Engineer: The target is acyl carrier protein from Pseudomonas: MSDFLTDESGLEHQVKKVLSDYFSVSWTTIEIHSRLVEDLYVDSVGVVEIVMALNEAFGIDLPEEGVEQWKTVGDICELVNATARSLDRIH

The starting design is an 89-residue minibinder: SEESEKYFNPEQKKIAKEIRASQEPVFAEIDRILAEGKTEANKKETDRIFLKGMRATANAIMAKYGPKADIVIFLVAVSLAEELRRKQQ

Co-folded model of the target and the binder:
């Protein structure tokens, strides 16, 4: 059983951990509804940096179309989950 | 991604060319480091060098072209990040 990719609570925690390490902040500052631009001040390079970190942490390849639509931490979690499920079905 | 760049209008293509030109010396340094070995330490160092260079380029491009450049910066940066990953493998 994949502990990271089949448990929404566990996935959310792992995503928040990656983001907290990236932002050098407490993970309790990062909430599912936190807005990347308005609340976390992420710019385009910051998005690329986050994508690189998530791809490494989860062993996935996030699609740029989905990344372009990110507004909140919840959107990140959804895309990571969807990408991981898609990879499992192919492999 | 490089595929997304095919759909750029002429101004976006100009911006993309400037971004890629700005990144040439950064990737030359990345190549030198990776030639010493593709260790985990060197992969992390080249990630850091890439992101530092990309941020400097992004700031300069945004100052020059304004917000319309943001999508170009993002798509070119994604493409360059993919190229970096290929070099690290």
């Amino acid at each position: 059983m994949s502990d990271f990719l089949t448990d929404e609570s566990g996935l959310e925690h792992q995503v928040k951990k990656v983001l907290s390490d990236y932002f050098s902040v407490s993970w309790t500052t990062i909430e599912i509804h936190s807005r990347l631009v308005e609340d976390l001040y992420v710019d385009s390079v910051g998005v690329v940096e986050i994508v690189m970190a998530l791809n490494e942490a989860f062993g996935i390849d996030l699609p740029e179309e989905g990344v372009e639509q990110w507004k909140t931490v919840g959107d990140i979690c959804e895309l990571v989950n969807a990408t991981a499920r898609s990879l499992d079905r192919i492999h | 991604s490089e595929e997304s760049e095919k759909y750029f209008n002429p101004e976006q293509k100009k911006i993309a060319k400037e971004i890629r030109a700005s990144q040439e010396p950064v990737f030359a340094e990345i190549d030198r480091i990776l030639a010493e070995g593709k260790t985990e330490a060197n992969k992390k160092e080249t990630d850091r060098i890439f992101l530092k260079g990309m941020r400097a380029t992004a700031n300069a491009i945004m100052a020059k072209y304004g917000p319309k450049a943001d999508i170009v910066i993002f798509l070119v940066a994604v493409s360059l990040a993919e190229e970096l990953r290929r070099k690290q493998q």

How does it sit?

Analyst: All structures and outcomes here are computed predictions, untested by experiment. The binder lays its third and fourth helices across a hydrophobic patch ringed by acidic residues. From helix 3, D47, F50 and L51 gather around target M52, M54 meets target V45, and R55 forms salt bridges with target D43 and E49. From helix 4, F74 rests against target V47, V48, V67 and E68, D70 hydrogen bonds to target S44, and R85 pairs with target D61.

Engineer: What does M54F/A58M do? Binder M54 rests on target V45, which A58 only grazes.

Analyst: The pair is expected to reduce affinity, so the start remains the running best. F54 still meets V45, and M58 reaches target D43 and V45. Two larger side chains may crowd this spot, but their effects can't be separated.

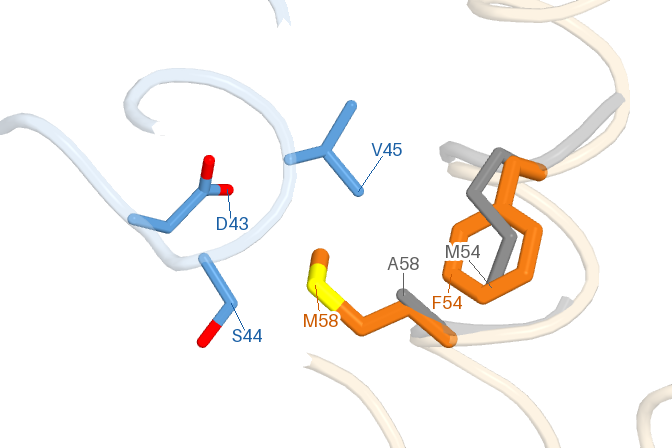
M54F/A58M near target D43, S44 and V45, with old side chains gray, new ones orange and target residues blue. Here and below, any dashes link polar atoms that lie close in one sampled model; some don't hold up in repeat predictions, and the text doesn't count them.

Engineer: And T57I/L75K? Binder T57 has no lasting target contact, and L75 brushes target E64 and E68.

Analyst: This design is expected to enhance affinity and becomes the running best. I57 stays off the target, while K75 forms salt bridges with both glutamates. A positive charge plausibly suits that acidic edge better than leucine, though I57 could contribute indirectly.

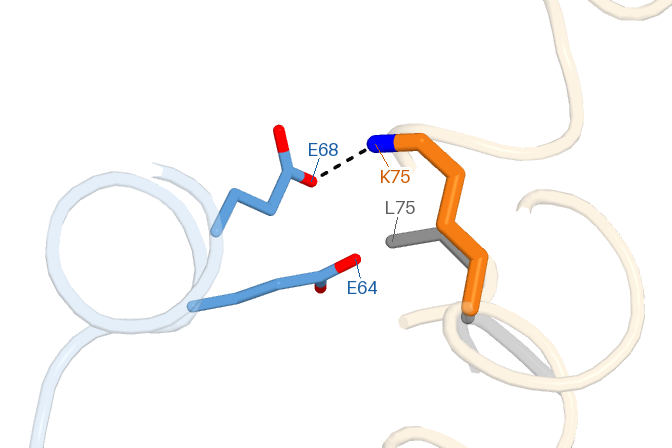
L75K beside target E64 and E68.

Engineer: What about R55Q? In the running best, binder R55 pairs with target D43 and lies against V45.

Analyst: It is expected to enhance affinity, and Q55 is carried forward. Glutamine keeps the V45 contact and hydrogen bonds to D43. The contacts don't explain why giving up a salt bridge helps.

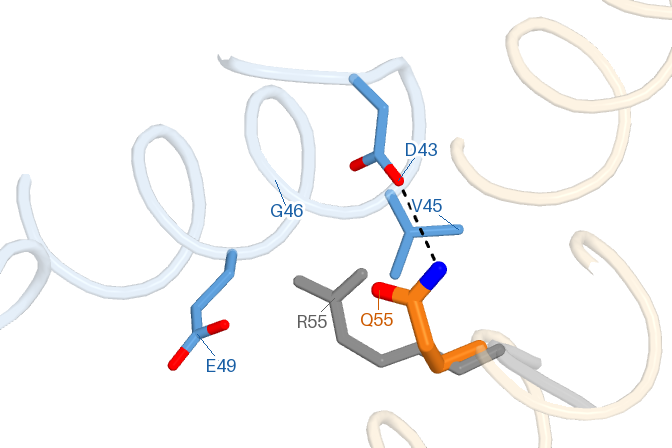
R55Q with target D43, V45 and E49.

Engineer: Binder F74 touches target V47, V48, E64, V67 and E68. How does F74I fare?

Analyst: That replacement is expected to reduce affinity. Isoleucine reaches only target S44 and V47. Binder I71, K75 and A77 gain contacts, but M54 leaves target V45 and Q55 loses its hydrogen bond. A shorter, branched side chain probably can't span the patch as the ring does.

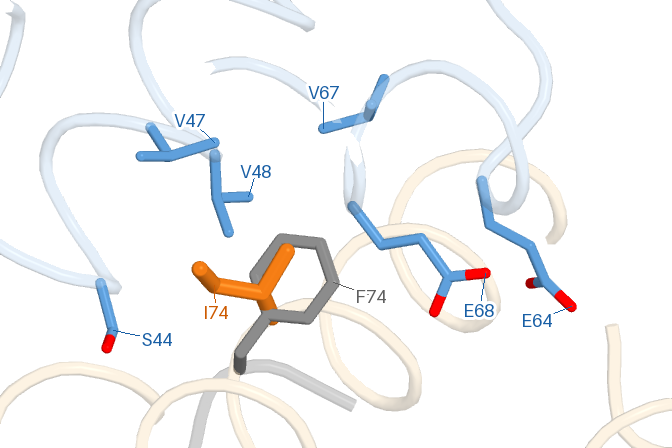
F74I among target S44, V47, V48 and V67.

Engineer: What happens with A58L/L84Y? Binder A58 and L84 make only glancing contact with target V45 and M52, respectively.

Analyst: Together they are expected to reduce affinity sharply. The binder can no longer be placed reliably on the target, so there are no new contacts to interpret. Added bulk at either position might be the cause.

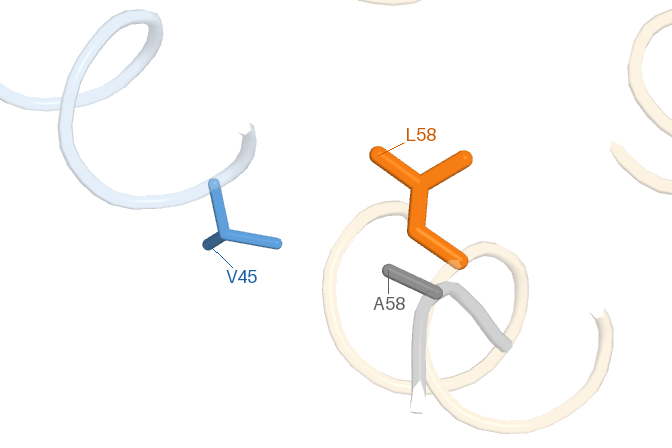
A58L with target V45.

Engineer: Binder D47 lies against target M52. What comes of D47F?

Analyst: It is expected to reduce affinity greatly. F47 still meets M52, and binder E40 is no longer near the like charge of target E56. The contacts don't account for the loss, since an aromatic ring ordinarily suits methionine.

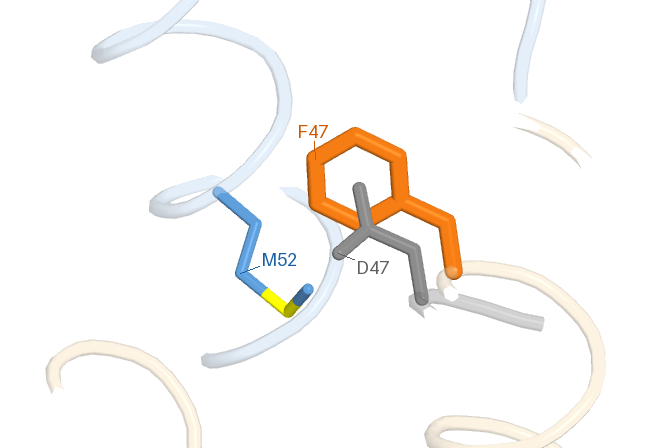
D47F beside target M52.

Engineer: Take Q55R/D70E. Binder Q55 hydrogen bonds to target D43 and touches V45, while D70 hydrogen bonds to target S44.

Analyst: This combination is expected to reduce affinity. Yet R55 forms salt bridges with target D43 and E49 and a hydrogen bond to Y22, and E70 engages S44 more extensively. The earlier gain from R55Q points toward arginine as the cost, perhaps because its new bonds don't repay the loss of surrounding water.

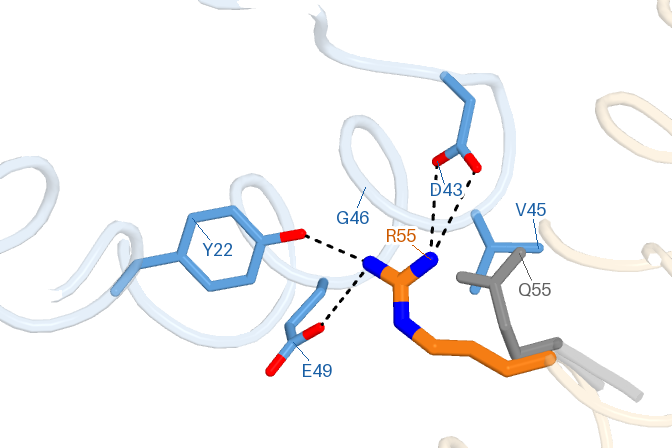
Q55R with target Y22, D43, V45 and E49.

Engineer: How about I73M? Binder I73 just skims target S44 and V45.

Analyst: The replacement is expected to reduce affinity by a wide margin. Methionine skims the same residues, so the interface offers no clear explanation. Isoleucine may help support the binder's own fold.

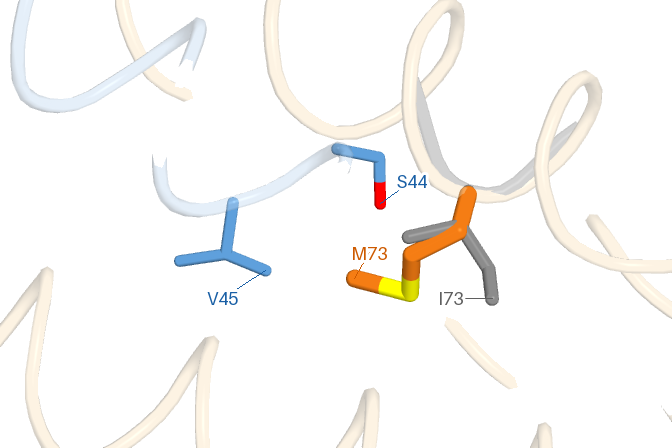
I73M near target S44 and V45.

Engineer: And F74H, where the binder's phenylalanine covers target V47, V48, E64, V67 and E68?

Analyst: Histidine is expected to reduce affinity severely. It touches only target S44 and V47, and binder S1 and S4 lose their hydrogen bonds to target E64. A smaller, polar ring is probably a poor partner for the valines.

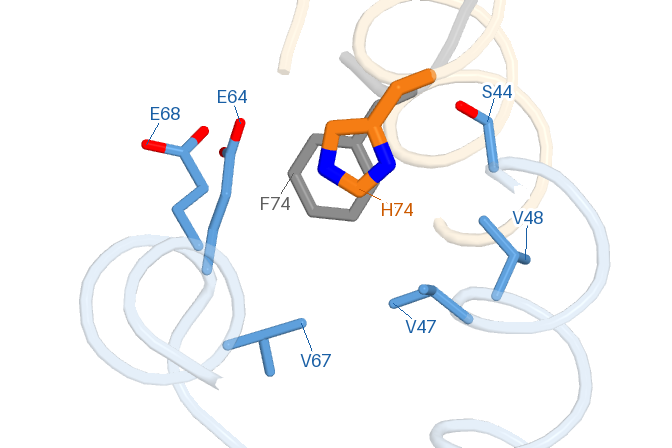
F74H among target S44, V47, V48 and V67.

Engineer: Binder V78 sits against target E64. What does V78F do?

Analyst: It is expected to enhance affinity, and joins T57I, L75K and R55Q in the running best. F78 keeps E64 and extends to target V51 and V67, likely covering more hydrophobic surface beside binder F74. Binder R85 also regains its salt bridge with target D61 and adds a hydrogen bond to the backbone of I60, while binder E82 trades one acidic neighbor, target E64, for D61.

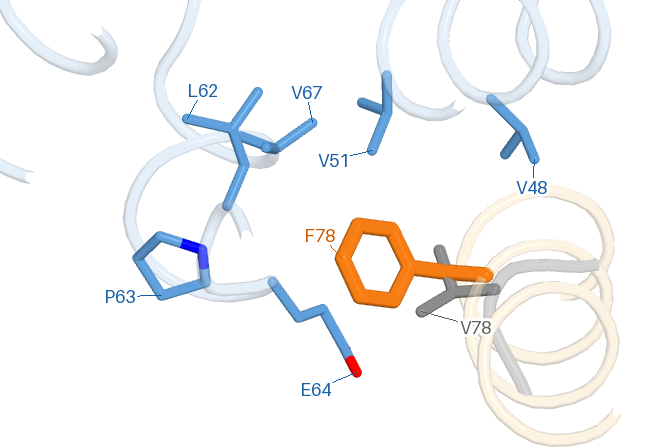
V78F with target V51, E64 and V67.

Engineer: What about F50L/Q55A? Binder F50 leans on target M52, and Q55 contacts target D43 and V45.

Analyst: Affinity is expected to stay about the same, so the running best stands. L50 has no stable target contact, and A55 only grazes V45. Neither the ring's contact nor the glutamine's hydrogen bond looks essential, although the two replacements could offset each other.

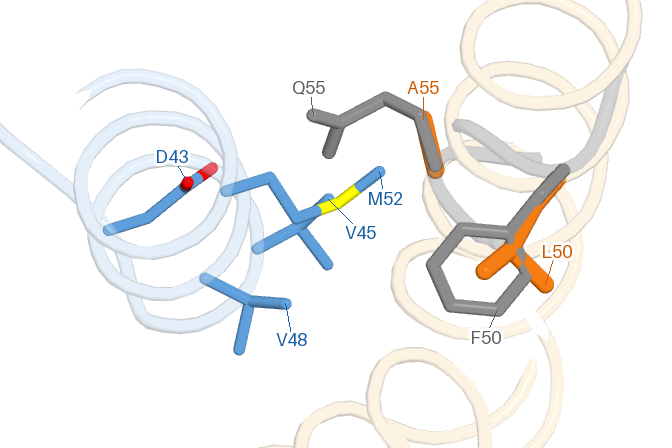
F50L/Q55A near target D43, V45, V48 and M52.

Engineer: Binder K75 bridges target E64 and E68. How does K75R compare?

Analyst: It is expected to leave affinity essentially unchanged, and lysine stays. Arginine pairs with E68 alone, suggesting that a positive charge here matters more than the exact pairing.

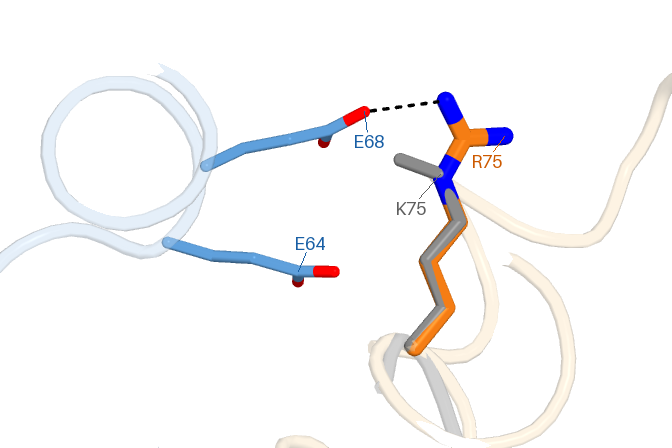
K75R beside target E64 and E68.

Engineer: And D70E by itself? Binder D70 hydrogen bonds to target S44 through both backbone and side chain.

Analyst: No real change in affinity is expected, so D70 remains. Glutamate makes the same bonds, so the site apparently accommodates its extra length. That supports arginine as the cost in Q55R/D70E, though that design lacks F78.

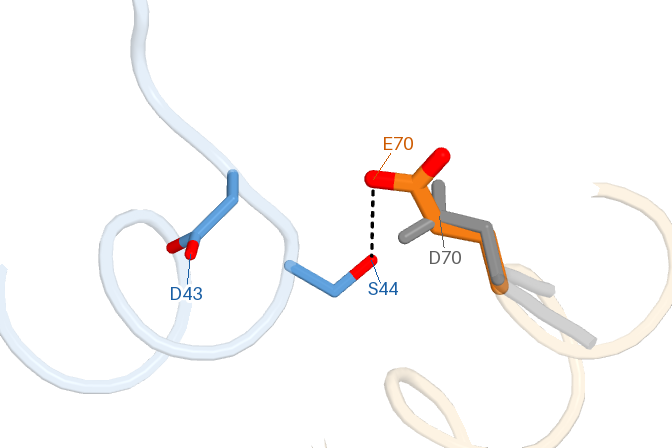
D70E with target D43 and S44.

Engineer: What does F74K/K75H do? Binder F74 spans target V47, V48, E64, V67 and E68, and K75 pairs with those two glutamates.

Analyst: The design is expected to reduce affinity. K74 touches only target S44, H75 makes a hydrogen bond to E64 in place of the salt bridges, and binder S4 loses its bond to E64. Both the uncovered valines and the missing charge pairing could contribute, and this design doesn't separate them.

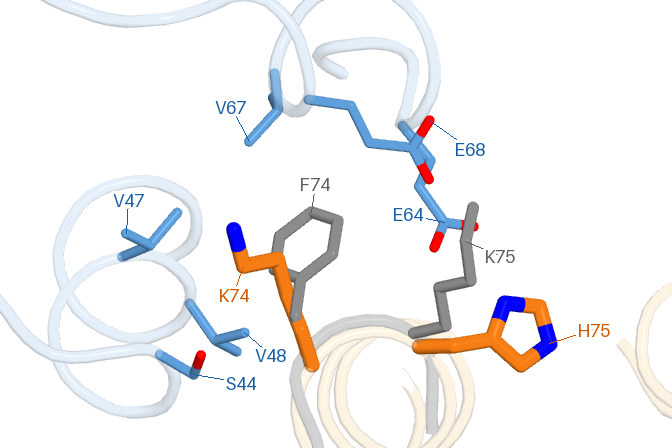
F74K/K75H among target S44, V47, V48, E64, V67 and E68.

Engineer: What of Q55Y, replacing the binder glutamine that bonds to target D43 and rests on V45?

Analyst: Affinity is expected to hold roughly steady, and Q55 is kept. Tyrosine retains V45 and hydrogen bonds to target Y22 and E49 instead of D43. This position seems to accept quite different uncharged side chains.

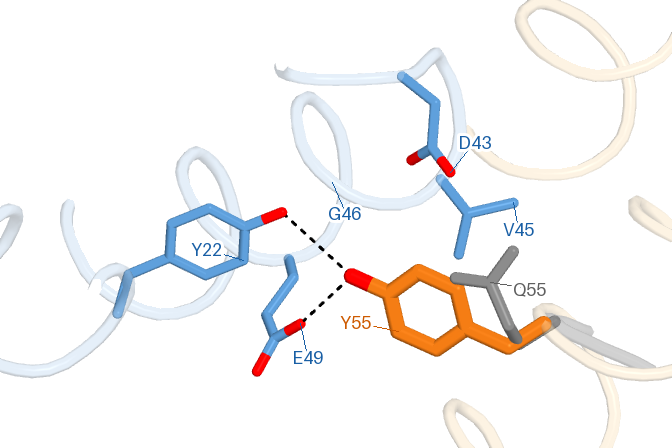
Q55Y with target Y22, D43, V45 and E49.

Engineer: Binder I73 lies lightly against target S44 and V45. What happens with I73R?

Analyst: Arginine there is expected to reduce affinity. It only brushes S44 and finds no acidic partner. As with methionine, the contacts say little, and the loss may come from disturbed packing within the binder.

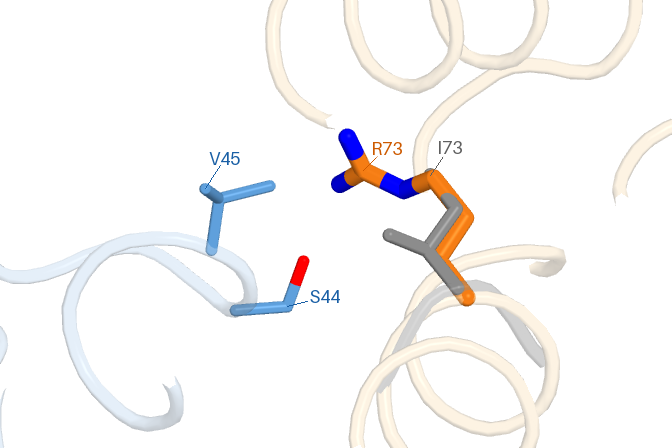
I73R near target S44 and V45.

Engineer: And F50R/F74I? Binder F50 rests on target M52, and F74 on target V47, V48, E64, V67 and E68.

Analyst: These replacements are expected to reduce affinity substantially. R50 hardly reaches M52, and I74 meets only target S44. Binder D47 also comes away from M52, and binder S4 loses its hydrogen bond to E64. F74I is unfavorable alone, so it probably explains part of the loss, and arginine beside the nonpolar methionine may add to it.

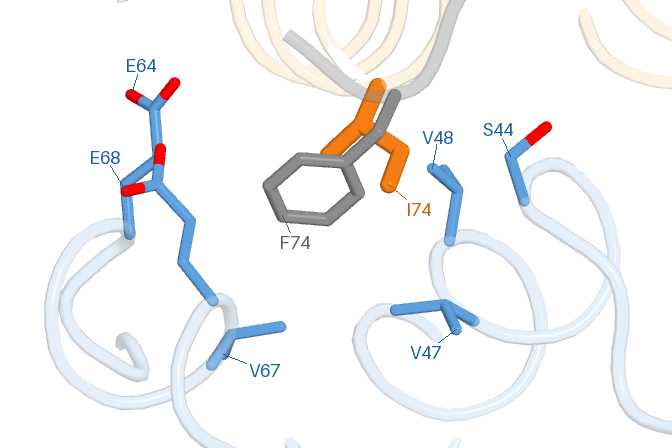
F74I among target S44, V47, V48 and V67.

Engineer: Consider L51E/K75E. Binder L51 sits against target E49 and M52, while K75 bridges target E64 and E68.

Analyst: That design is expected to reduce affinity steeply. E51 leaves M52 and lies against the like charge of E49, while E75 faces both E64 and E68. Binder R85 shifts from target N55 and I60 toward M52. Repulsion from the acidic surface is the likely reason, though the share of each replacement is unknown.

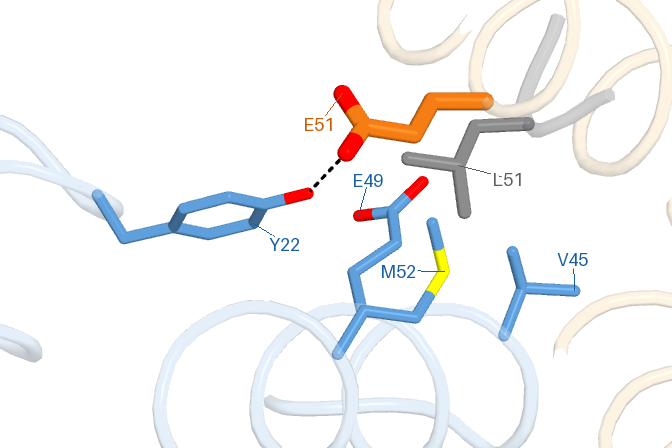
L51E with target Y22, V45, E49 and M52.

Engineer: Binder R85 touches target N55, hydrogen bonds to the backbone of I60 and pairs with D61. How does R85H fare?

Analyst: It is expected to leave affinity about where it is, so R85 stays. Histidine makes no consistent target contact. Arginine's bonds apparently add little, perhaps because water competes for them at the edge of the interface.

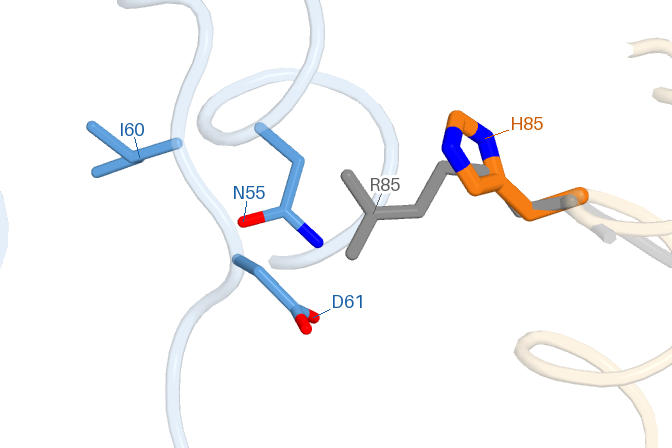
R85H near target N55, I60 and D61.

Engineer: Which design is best overall?

Analyst: The one carrying R55Q/T57I/L75K/V78F. Together these replacements are expected to enhance affinity greatly over the start, and the interface is predicted with confidence. Its sequence is: SEESEKYFNPEQKKIAKEIRASQEPVFAEIDRILAEGKTEANKKETDRIFLKGMQAIANAIMAKYGPKADIVIFKVAFSLAEELRRKQQ

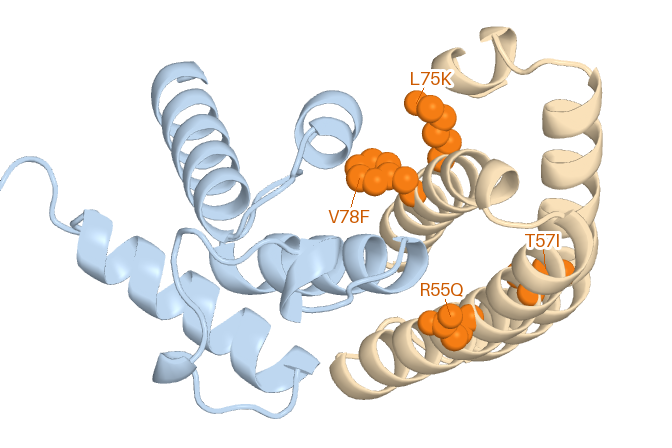
The final complex, with the target pale blue, the binder pale orange and the side chains of R55Q/T57I/L75K/V78F as orange spheres.

Engineer: What does this target want from a binder?

Analyst: The predictions favor phenylalanines at binder positions 74 and 78, covering target V47, V48, V51 and V67, with lysine or arginine at 75 facing target E64 and E68. Around that center, they favor an uncharged side chain such as glutamine or tyrosine at 55, and accept either aspartate at 70 or glutamate there for bonding to target S44. The best design also keeps binder D47 and L51 against target M52, and binder M54 against target V45, while the bonds of R85 look dispensable.

They disfavor smaller or polar replacements for F74, acidic side chains placed together at 51 and 75, and the bulky pairs that include position 58. They also favor leaving D47 and I73 alone, for reasons the contacts don't reveal.